# Mutating an antibody Fv against an SbtR-like domain

The target is a transcriptional regulator SbtR-like C-terminal domain-containing protein from an unclassified Mycolicibacterium.

Target sequence: MQTSDRGFKEVLGGMAQYGYGVDANQDCLTPALTALLDRAKRDGALREDIEPADIGALALVLSSLSTTSQPELWRRYFGVVLDGLARPAEGADPLPLAPPTDEEVVDILHGLNPGLR

Starting Fv, numbered sequentially along the heavy (H:) and light (L:) chains: VH: EVKLLESGGGLVQPGGSLKLSCAASGFIFMREIMNWVRQAPGKGLEWIGEIWPDSIEINYTPSLKDKFIISRDNAKNTLYLQMIKVRSEDTALYYCVRLGYYYHKSPSWGQGTLVTVSA VL: QAVVTQESALTTSPGETVTLTCRSSTGVGGRNNYANWVQEKPDHLFTGLIGGTSNRAPGVPARFSGSLIGDKAALTITGAQTEDEAIYFCALHIGTTTVFGGGTKLTVL

Predicted complex (target, then binder):
């Protein structure tokens, strides 16, 4: 059994590295990703206000760097994102705004990719 | 709106088997940990167990683990409870339940299905 | 196995504030010990009130609030109403199991 900490990081990293697409959408919607995030929250590795759709949105943001003149730069910000996903100290405020819906993540995809280059 | 509708209850003889179902709607079922809870006549609530979205983790009240099998079908948005070698003490209302295990999750309860174990 | 303890009965009056408590025999607090509250009315009608210790279910009146006070989960009804007369169960998530308390019968006179 993988540690819950390693599992969701591997999923997010894979989605960010290879770009957001059909497989990435299915990974965000699968029961496996949901159970993996829920285990990470139970084990104290993942902040509790993160949902599967947030993982999809973060992957889209990170992967947008892969098509730039600096295609490896996403790895740097992936590190920052991973630190931010860790469970905060007790008493920390929840994230602002509700998690996006799956439909809103699709809208974000279209906004970030207004016609592929 | 969230709806949980149990079915499959009825009269069953001691030693028999019965499979209960719960049809879920109004939420993304495949993302939720689902639970079975029962209430025997004149008694309080007893948690039977839970099943995680991928059906890999299934947890039971220890004294009940050999009496029940929980399963789910995410394609059909359906939760199941297989009852094994029932006894009179298994007479109860059986509820399909979503609990709040983690911050921000809202609880939801079905209306229950009655299982009566009688010779 | 942990035992979850609630008051067996409480009496209040309309307009008063009443607090129901819920504690495990292990005395645990912390992030993994989330409380759920459910209301039972006749005939065996269960309505989920609170999950995740403080998160009200949709449609639950604002007079219901949940909290963690020391090692106890608490359900507070601020300004109790006659329709709040019911049995209230809590459930605690302890390790990999969920344990219900025995329920508190709330009378509103």
């Amino acid at each position: 059994m993988q540690t819950s900490d390693r599992g969701f990081k591997e999923v997010l990293g894979g989605m960010a590295q290879y770009g957001y697409g059909v497989d990435a959408n299915q990974d965000c919607l699968t029961p496996a990703l949901t159970a993996l995030l829920d285990r990470a929250k139970r084990d104290g590795a993942l902040r509790e206000d993160i949902e599967p759709a947030d993982i999809g949105a973060l992957a889209l943001v990170l992967s947008s760097l892969s098509t730039t003149s600096q295609p490896e730069l996403w790895r740097r910000y992936f590190g920052v994102v991973l630190d931010g996903l860790a469970r905060p100290a007790e008493g920390a405020d929840p994230l602002p705004l509700a998690p996006p819906t799956d439909e809103e993540v699709v809208d974000i995809l279209h906004g970030l990719n207004p016609g592929l280059r | 709106e969230v709806k949980l509708l149990e079915s499959g209850g009825g009269l069953v003889q001691p030693g028999g088997s019965l499979k209960l179902s719960c049809a879920a709607s109004g939420f993304i079922f495949m993302r939720e940990i689902m639970n079975w809870v029962r209430q025997a006549p004149g008694k309080g609530l007893e948690w039977i167990g839970e099943i995680w979205p991928d059906s890999i983790e299934i947890n039971y009240t220890p004294s009940l683990k050999d009496k029940f099998i929980i399963s789910r079908d995410n394609a059909k948005n359906t939760l199941y409870l297989q009852m094994i070698k029932v006894r009179s003490e298994d007479t109860a209302l059986y509820y399909c339940v979503r609990l709040g295990y983690y911050y921000h999750k809202s609880p939801s309860w079905g209306q229950g299905t009655l299982v009566t174990v009688s010779a | 196995q942990a035992v979850v303890t609630q008051e067996s009965a409480l009496t209040t009056s309309p307009g008063e504030t009443v607090t129901l408590t819920c504690r495990s025999s292990t005395g645990v607090g912390g992030r993994n010990n989330y409380a759920n509250w459910v209301q039972e009315k006749p005939d065996h009608l269960f309505t989920g009130l609170i999950g995740g210790t403080s998160n009200r279910a949709p449609g639950v009146p604002a007079r219901f609030s949940g909290s963690l006070i020391g090692d106890k989960a608490a359900l507070t009804i601020t300004g109790a109403q006659t329709e709040d007369e019911a049995i209230y169960f809590c459930a605690l998530h302890i390790g990999t199991t969920t344990v219900f308390g025995g329920g508190t019968k709330l009378t509103v006179l």

All structures and outcomes here are computed predictions, and none has been tested experimentally.

## Round 1: H:Tyr102Asp

The starting design is the first reference. It has no reliable placement on the target, so H:Tyr102 in CDR-H3 has no known partners. Is the H:Tyr102Asp variant expected to bind better or worse?

Prediction: Worse; binding drops. The variant also fails to settle, so contacts cannot explain the cost of trading an aromatic ring for a small acid.

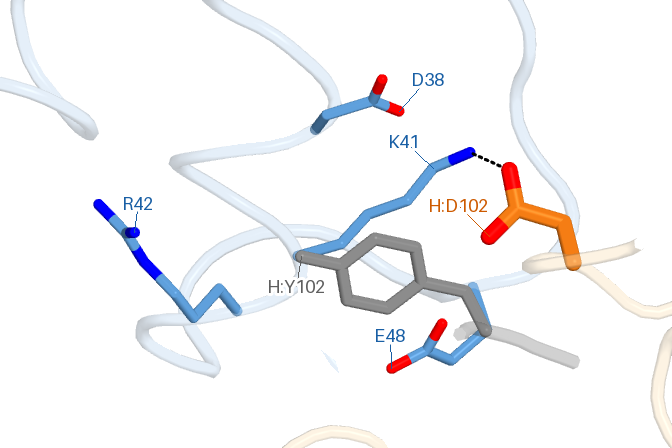
H:Tyr102Asp near target Asp38, Lys41, Arg42 and Glu48, with the old side chain gray, the new one orange and target residues blue. These views use one predicted model apiece and draw its polar contacts as dashes; the description keeps to bonds found in a majority of the models.

## Round 2: L:Thr96Lys

L:Thr96 sits in CDR-L3, with no assignable contacts. Is L:Thr96Lys better, worse or the same as the reference?

Prediction: Worse. The long, positive side chain brings no dependable pose, and the cause is unclear.

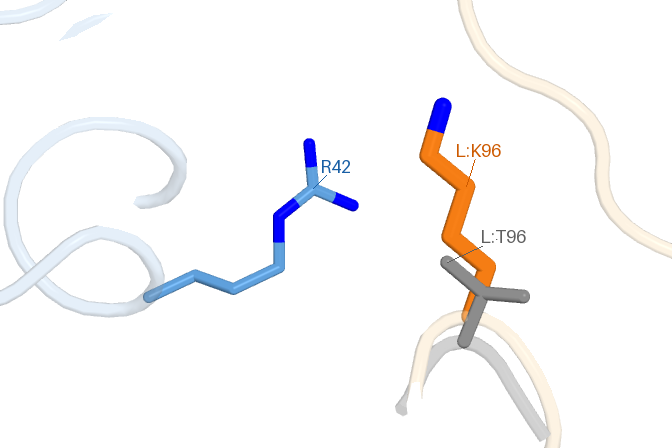
L:Thr96Lys with target Arg42.

## Round 3: H:Arg31Asn and H:Tyr103Leu

These mutations remove a charge from CDR-H1 and a ring from CDR-H3, both without established partners. Does the pair make a better binder?

Prediction: No, a worse one. The placement stays uncertain, and neither mutation can be blamed individually.

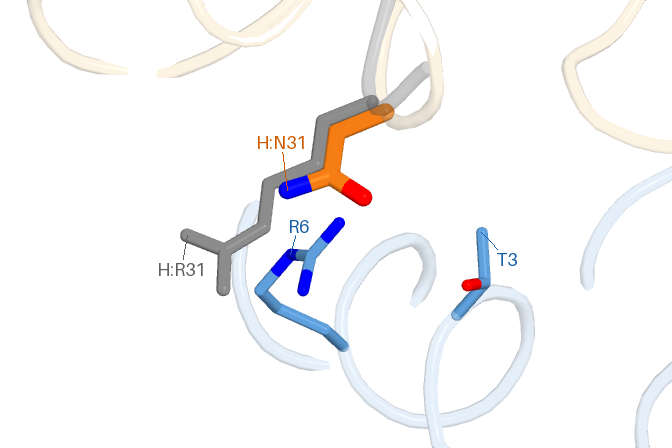
H:Arg31Asn with target Thr3 and Arg6, the old binder overlaid on the new pose.

## Round 4: H:Arg31Trp and H:Trp52Phe

CDR-H1 gains a large aromatic side chain while one in CDR-H2 shrinks. Neither original residue has defined contacts. Would you expect this to destabilise the complex?

Prediction: Yes, it is likely destabilised. No trustworthy interface emerges to show which change matters.

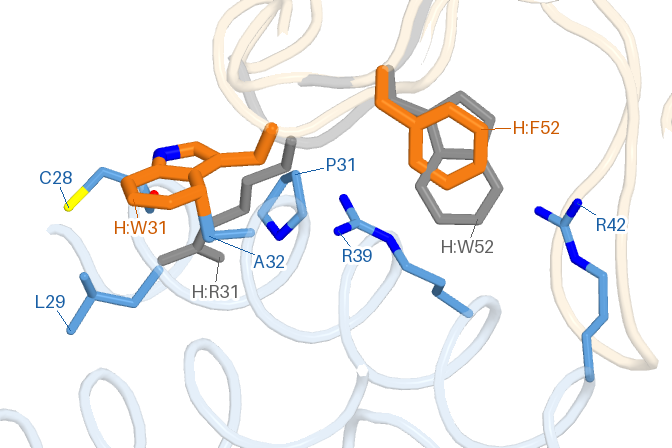
H:Arg31Trp and H:Trp52Phe with target Leu29, Pro31, Arg39 and Arg42, the old binder overlaid on the new pose.

## Round 5: H:Glu57Arg

H:Glu57 in CDR-H2 likewise has no identifiable partner. If reversing its charge were the only difference, would binding remain the same?

Prediction: No, it would decrease. The Fv may need an acid here, but with both poses uncertain that is only a guess.

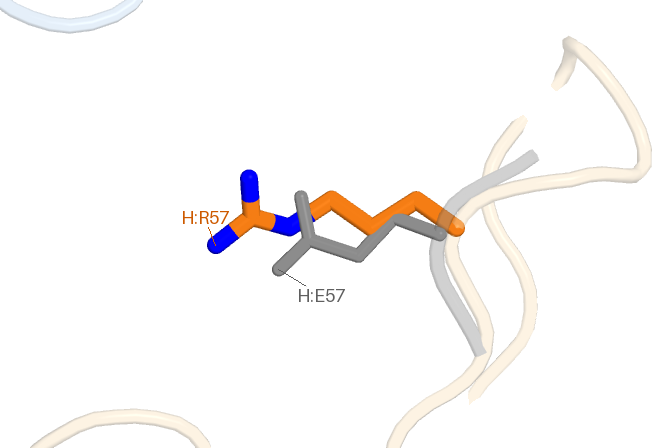
H:Glu57Arg overlaid in the new pose, with no target residue close enough to draw.

## Round 6: L:Gly95Pro

L:Gly95 is a flexible point in CDR-L3 of the still unplaced reference. Does proline here reduce affinity?

Prediction: No, affinity seems to increase. The Fv now takes a defined position, with L:Pro95 resting against target Arg42. Proline restricts the backbone, so it may hold the loop in a shape suited to the target. This variant becomes the reference.

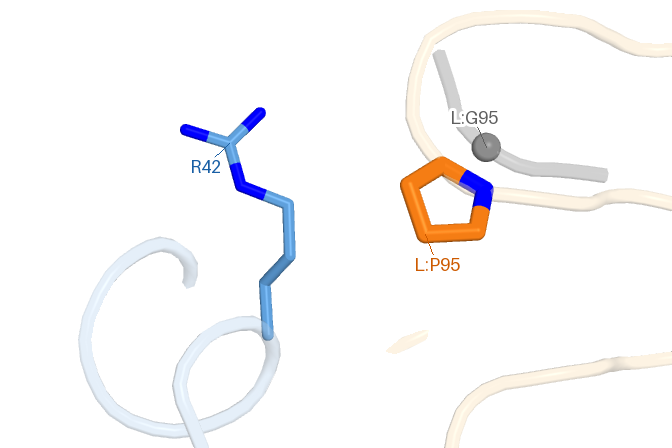
L:Gly95Pro with target Arg42, the old binder overlaid on the new pose.

## Round 7: H:Ser106Lys

H:Ser106 in CDR-H3 makes no lasting contact with the target. For someone weighing an order, is H:Ser106Lys expected to bind better or worse?

Prediction: Neither; it is about the same. The lysine finds no partner either, which probably explains the tolerance. Elsewhere, H:Tyr103 trades target Leu37 and Asp38 for Glu48, without net benefit. The serine stays.

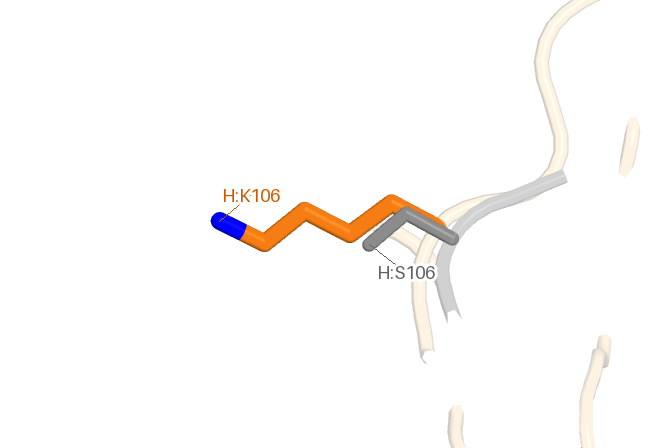
H:Ser106Lys overlaid in the new pose, with no target residue within drawing range.

## Round 8: H:Arg31Trp

In the reference, H:Arg31 forms salt bridges with target Asp27 and Asp102. Is tryptophan here better, worse or the same?

Prediction: Far worse. The Fv loses its defined placement. Tryptophan cannot replace the charge pairing, which suggests that this pose relies on a positive group beside those acids. The mutation is dropped.

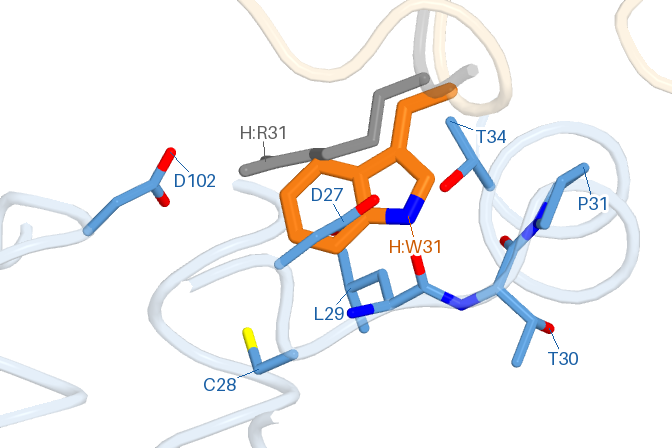
H:Arg31Trp laid onto the reference pose, with target Asp27, Pro31, Thr34 and Asp102.

## Round 9: H:Pro53Ala and L:Tyr34Arg

H:Pro53 in CDR-H2 lies against target Pro31 and Thr34, while L:Tyr34 in CDR-L1 only grazes target Lys41. Is the double mutant the better binder?

Prediction: Yes, it is better. The pose shifts. H:Ala53 keeps both of the proline's contacts, and L:Arg34 forms a salt bridge with target Glu48, despite lying near the positive Arg87. H:Tyr102 leaves target Arg42, meets Glu48 and hydrogen-bonds to the Asp38 backbone.

The new salt bridge is a plausible source of the gain, though neither mutation is tested alone. Both enter the reference.

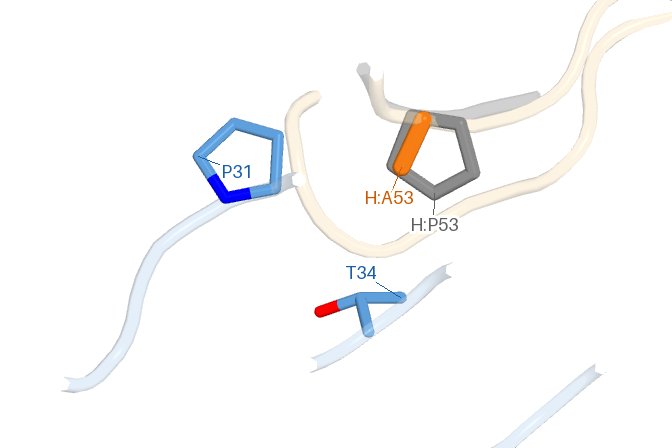
H:Pro53Ala with target Pro31 and Thr34, the old binder overlaid on the new pose.

## Round 10: H:Lys105His

H:Lys105 in CDR-H3 forms a salt bridge with target Glu51. Would you expect histidine to destabilise the complex?

Prediction: No, stability likely stays the same. The histidine lies against Glu51 and hydrogen-bonds to it, so a polar partner may be enough without a full charge. The reference keeps its lysine.

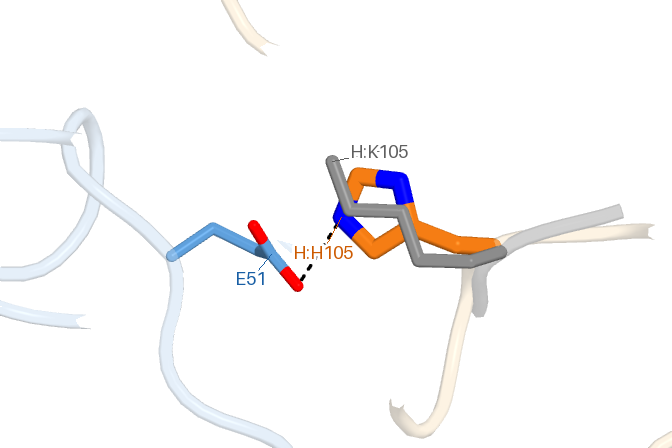
H:Lys105His with target Glu51.

## Round 11: H:Arg31Trp and H:Tyr103Arg

H:Arg31 now touches target Pro52 and pairs with Asp102, while H:Tyr103 rests on target Glu48, Asp49 and Pro94. With only these two mutations, would binding remain the same?

Prediction: Yes, about the same. H:Trp31 nestles against target Thr34, Asp102, Val105 and Val106, and H:Arg103 forms salt bridges with target Glu51 and Asp102.

The new arginine may take over the pairing with Asp102, freeing position 31 for hydrophobic contact. That could explain the contrast with round 8, although the reference has also changed since then. Neither mutation is kept.

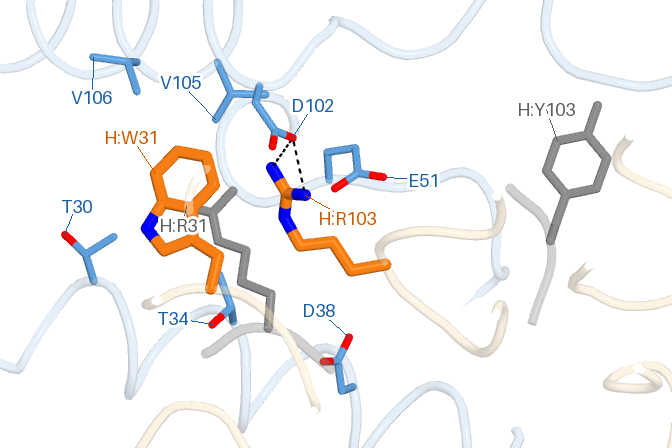
H:Arg31Trp and H:Tyr103Arg with target Thr34, Glu51, Asp102, Val105 and Val106.

## Round 12: H:Met30His and H:Asp54Leu

H:Met30 in CDR-H1 touches target Pro31, and H:Asp54 in CDR-H2 touches target Pro31 and Ala35. Does replacing both reduce affinity?

Prediction: Yes, affinity seems to fall sharply, and the pose becomes unreliable. Histidine is more polar and less pliable than methionine, and leucine is bulkier than aspartate. Either could spoil the fit around target Pro31, but their effects cannot be separated. Both are discarded.

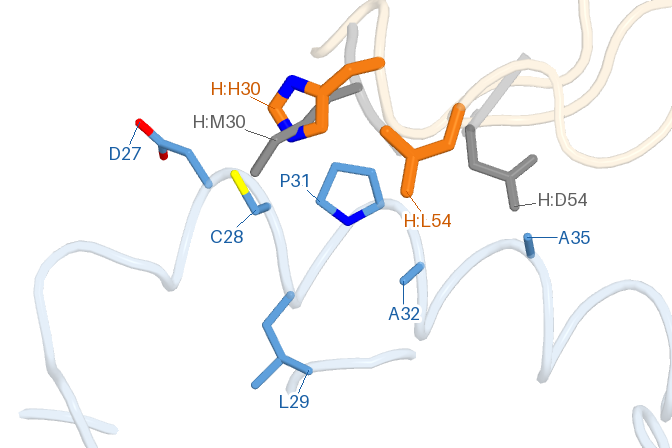
H:Met30His and H:Asp54Leu with target Leu29, Pro31, Ala32 and Ala35.

## Round 13: L:Asn32Glu

L:Asn32 in CDR-L1 hydrogen-bonds to target Arg87. Should someone ordering L:Asn32Glu expect better or worse binding?

Prediction: Neither; it is about the same. Glutamate could in principle pair with the arginine, but it makes no persistent contact. The lost hydrogen bond apparently contributes little. The asparagine stays.

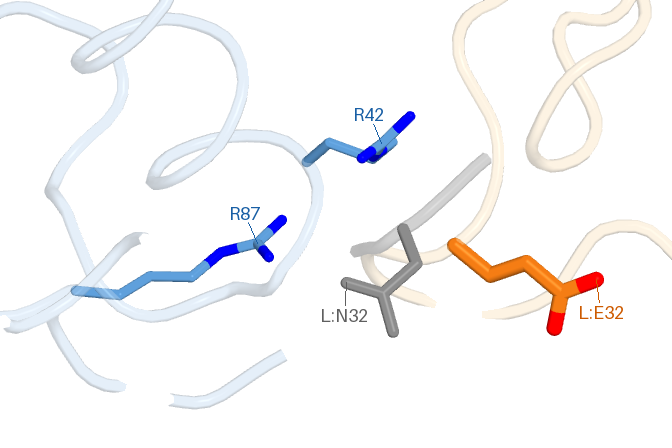
L:Asn32Glu with target Arg42 and Arg87.

## Round 14: H:Tyr102Phe and L:Gly30Val

H:Tyr102 lies against target Asp38, Lys41 and Glu48 and hydrogen-bonds to the Asp38 backbone. L:Gly30 in CDR-L1 has no regular partner. Is the pair better, worse or the same?

Prediction: The same. H:Phe102 retains contact with Asp38 and Lys41 but loses Glu48 and the hydrogen bond, while L:Val30 stays unengaged. H:Tyr103 gains a backbone hydrogen bond to target Glu48, possibly compensating. The ring at H:102 seems to matter more than its hydroxyl. The reference is unchanged.

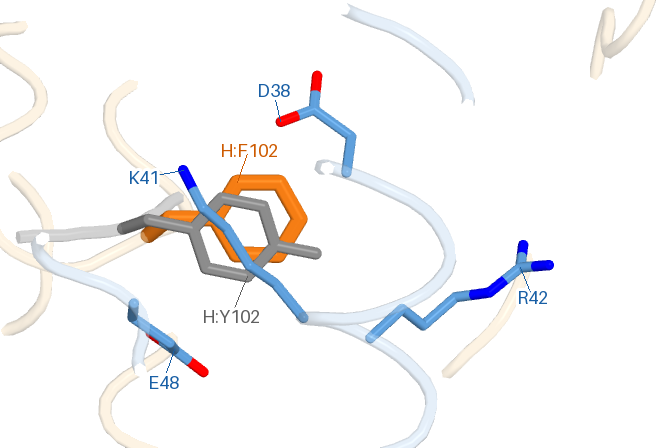
H:Tyr102Phe with target Asp38, Lys41, Arg42 and Glu48.

## Round 15: H:Glu32Arg and H:Trp52Phe

H:Glu32 in CDR-H1 has no sustained target contact, whereas H:Trp52 lies across target Ala35, Asp38, Arg39 and Arg42. Does this pair make the better binder?

Prediction: Yes, it does. H:Phe52 covers the same four residues, and H:Arg32 stays out of contact. Target Arg42 exchanges its salt bridge with H:Glu57 for one with H:Glu50 and gains a hydrogen bond to H:Tyr101. H:Asp54 also reaches target Ala32.

The smaller ring may give Arg42 room to rearrange, but an indirect effect of H:Arg32 is also possible. H:Trp52Phe was part of a losing pair in round 4, with a different partner and reference, so it cannot be credited alone. Both mutations are kept.

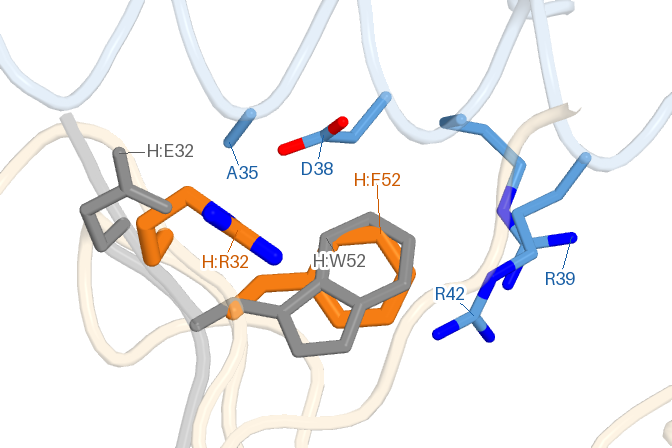
H:Glu32Arg and H:Trp52Phe with target Ala35, Asp38, Arg39 and Arg42.

## The resulting design

The best design overall carries H:Glu32Arg, H:Trp52Phe, H:Pro53Ala, L:Tyr34Arg and L:Gly95Pro. It is predicted to bind far better than the start, with a confidently modelled interface.

Final sequence: VH: EVKLLESGGGLVQPGGSLKLSCAASGFIFMRRIMNWVRQAPGKGLEWIGEIFADSIEINYTPSLKDKFIISRDNAKNTLYLQMIKVRSEDTALYYCVRLGYYYHKSPSWGQGTLVTVSA VL: QAVVTQESALTTSPGETVTLTCRSSTGVGGRNNRANWVQEKPDHLFTGLIGGTSNRAPGVPARFSGSLIGDKAALTITGAQTEDEAIYFCALHIPTTTVFGGGTKLTVL

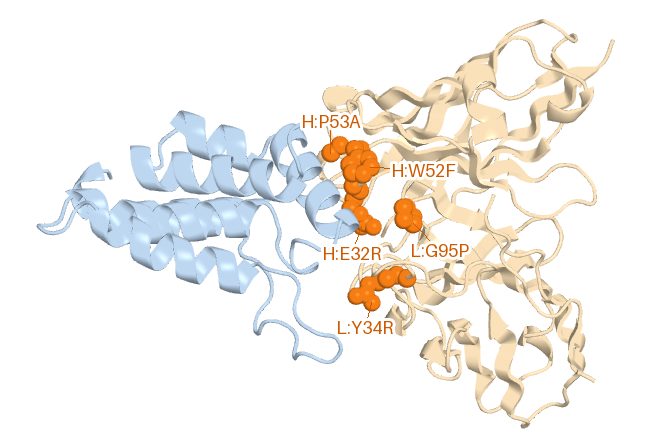
The whole final complex, target pale blue and binder pale orange, with side chains that differ from the start as orange spheres.

## What does this target want from a binder?

The predictions favor a close fit along the target helix from Pro31 to Arg42. H:Met30, H:Ala53 and H:Asp54 surround Pro31, and an aromatic ring at H:52 covers Ala35, Asp38, Arg39 and Arg42. The helix's arginines take acidic partners, H:Glu57 for Arg39 and H:Glu50 for Arg42, with H:Tyr101 also hydrogen-bonding to Arg42.

The target's acids favor positive or hydrogen-bonding side chains: H:Arg31 for Asp102, L:Arg34 for Glu48, and lysine or histidine at H:105 for Glu51. An aromatic at H:102 suits Asp38 and Lys41, while H:Tyr103 and H:His104 cover Glu48 and Asp49. Proline at L:95 is favored, perhaps for loop shape, since it has no direct contact in the final model.

The predictions argue against removing the charge at H:31 with nothing to replace it, and against changing H:Met30 and H:Asp54 together to histidine and leucine. Aspartate at H:102, arginine at H:57 and lysine at L:96 also fare worse, though only in the unplaced starting design. The changes tried at H:106, L:30 and L:32 offer no predicted gain.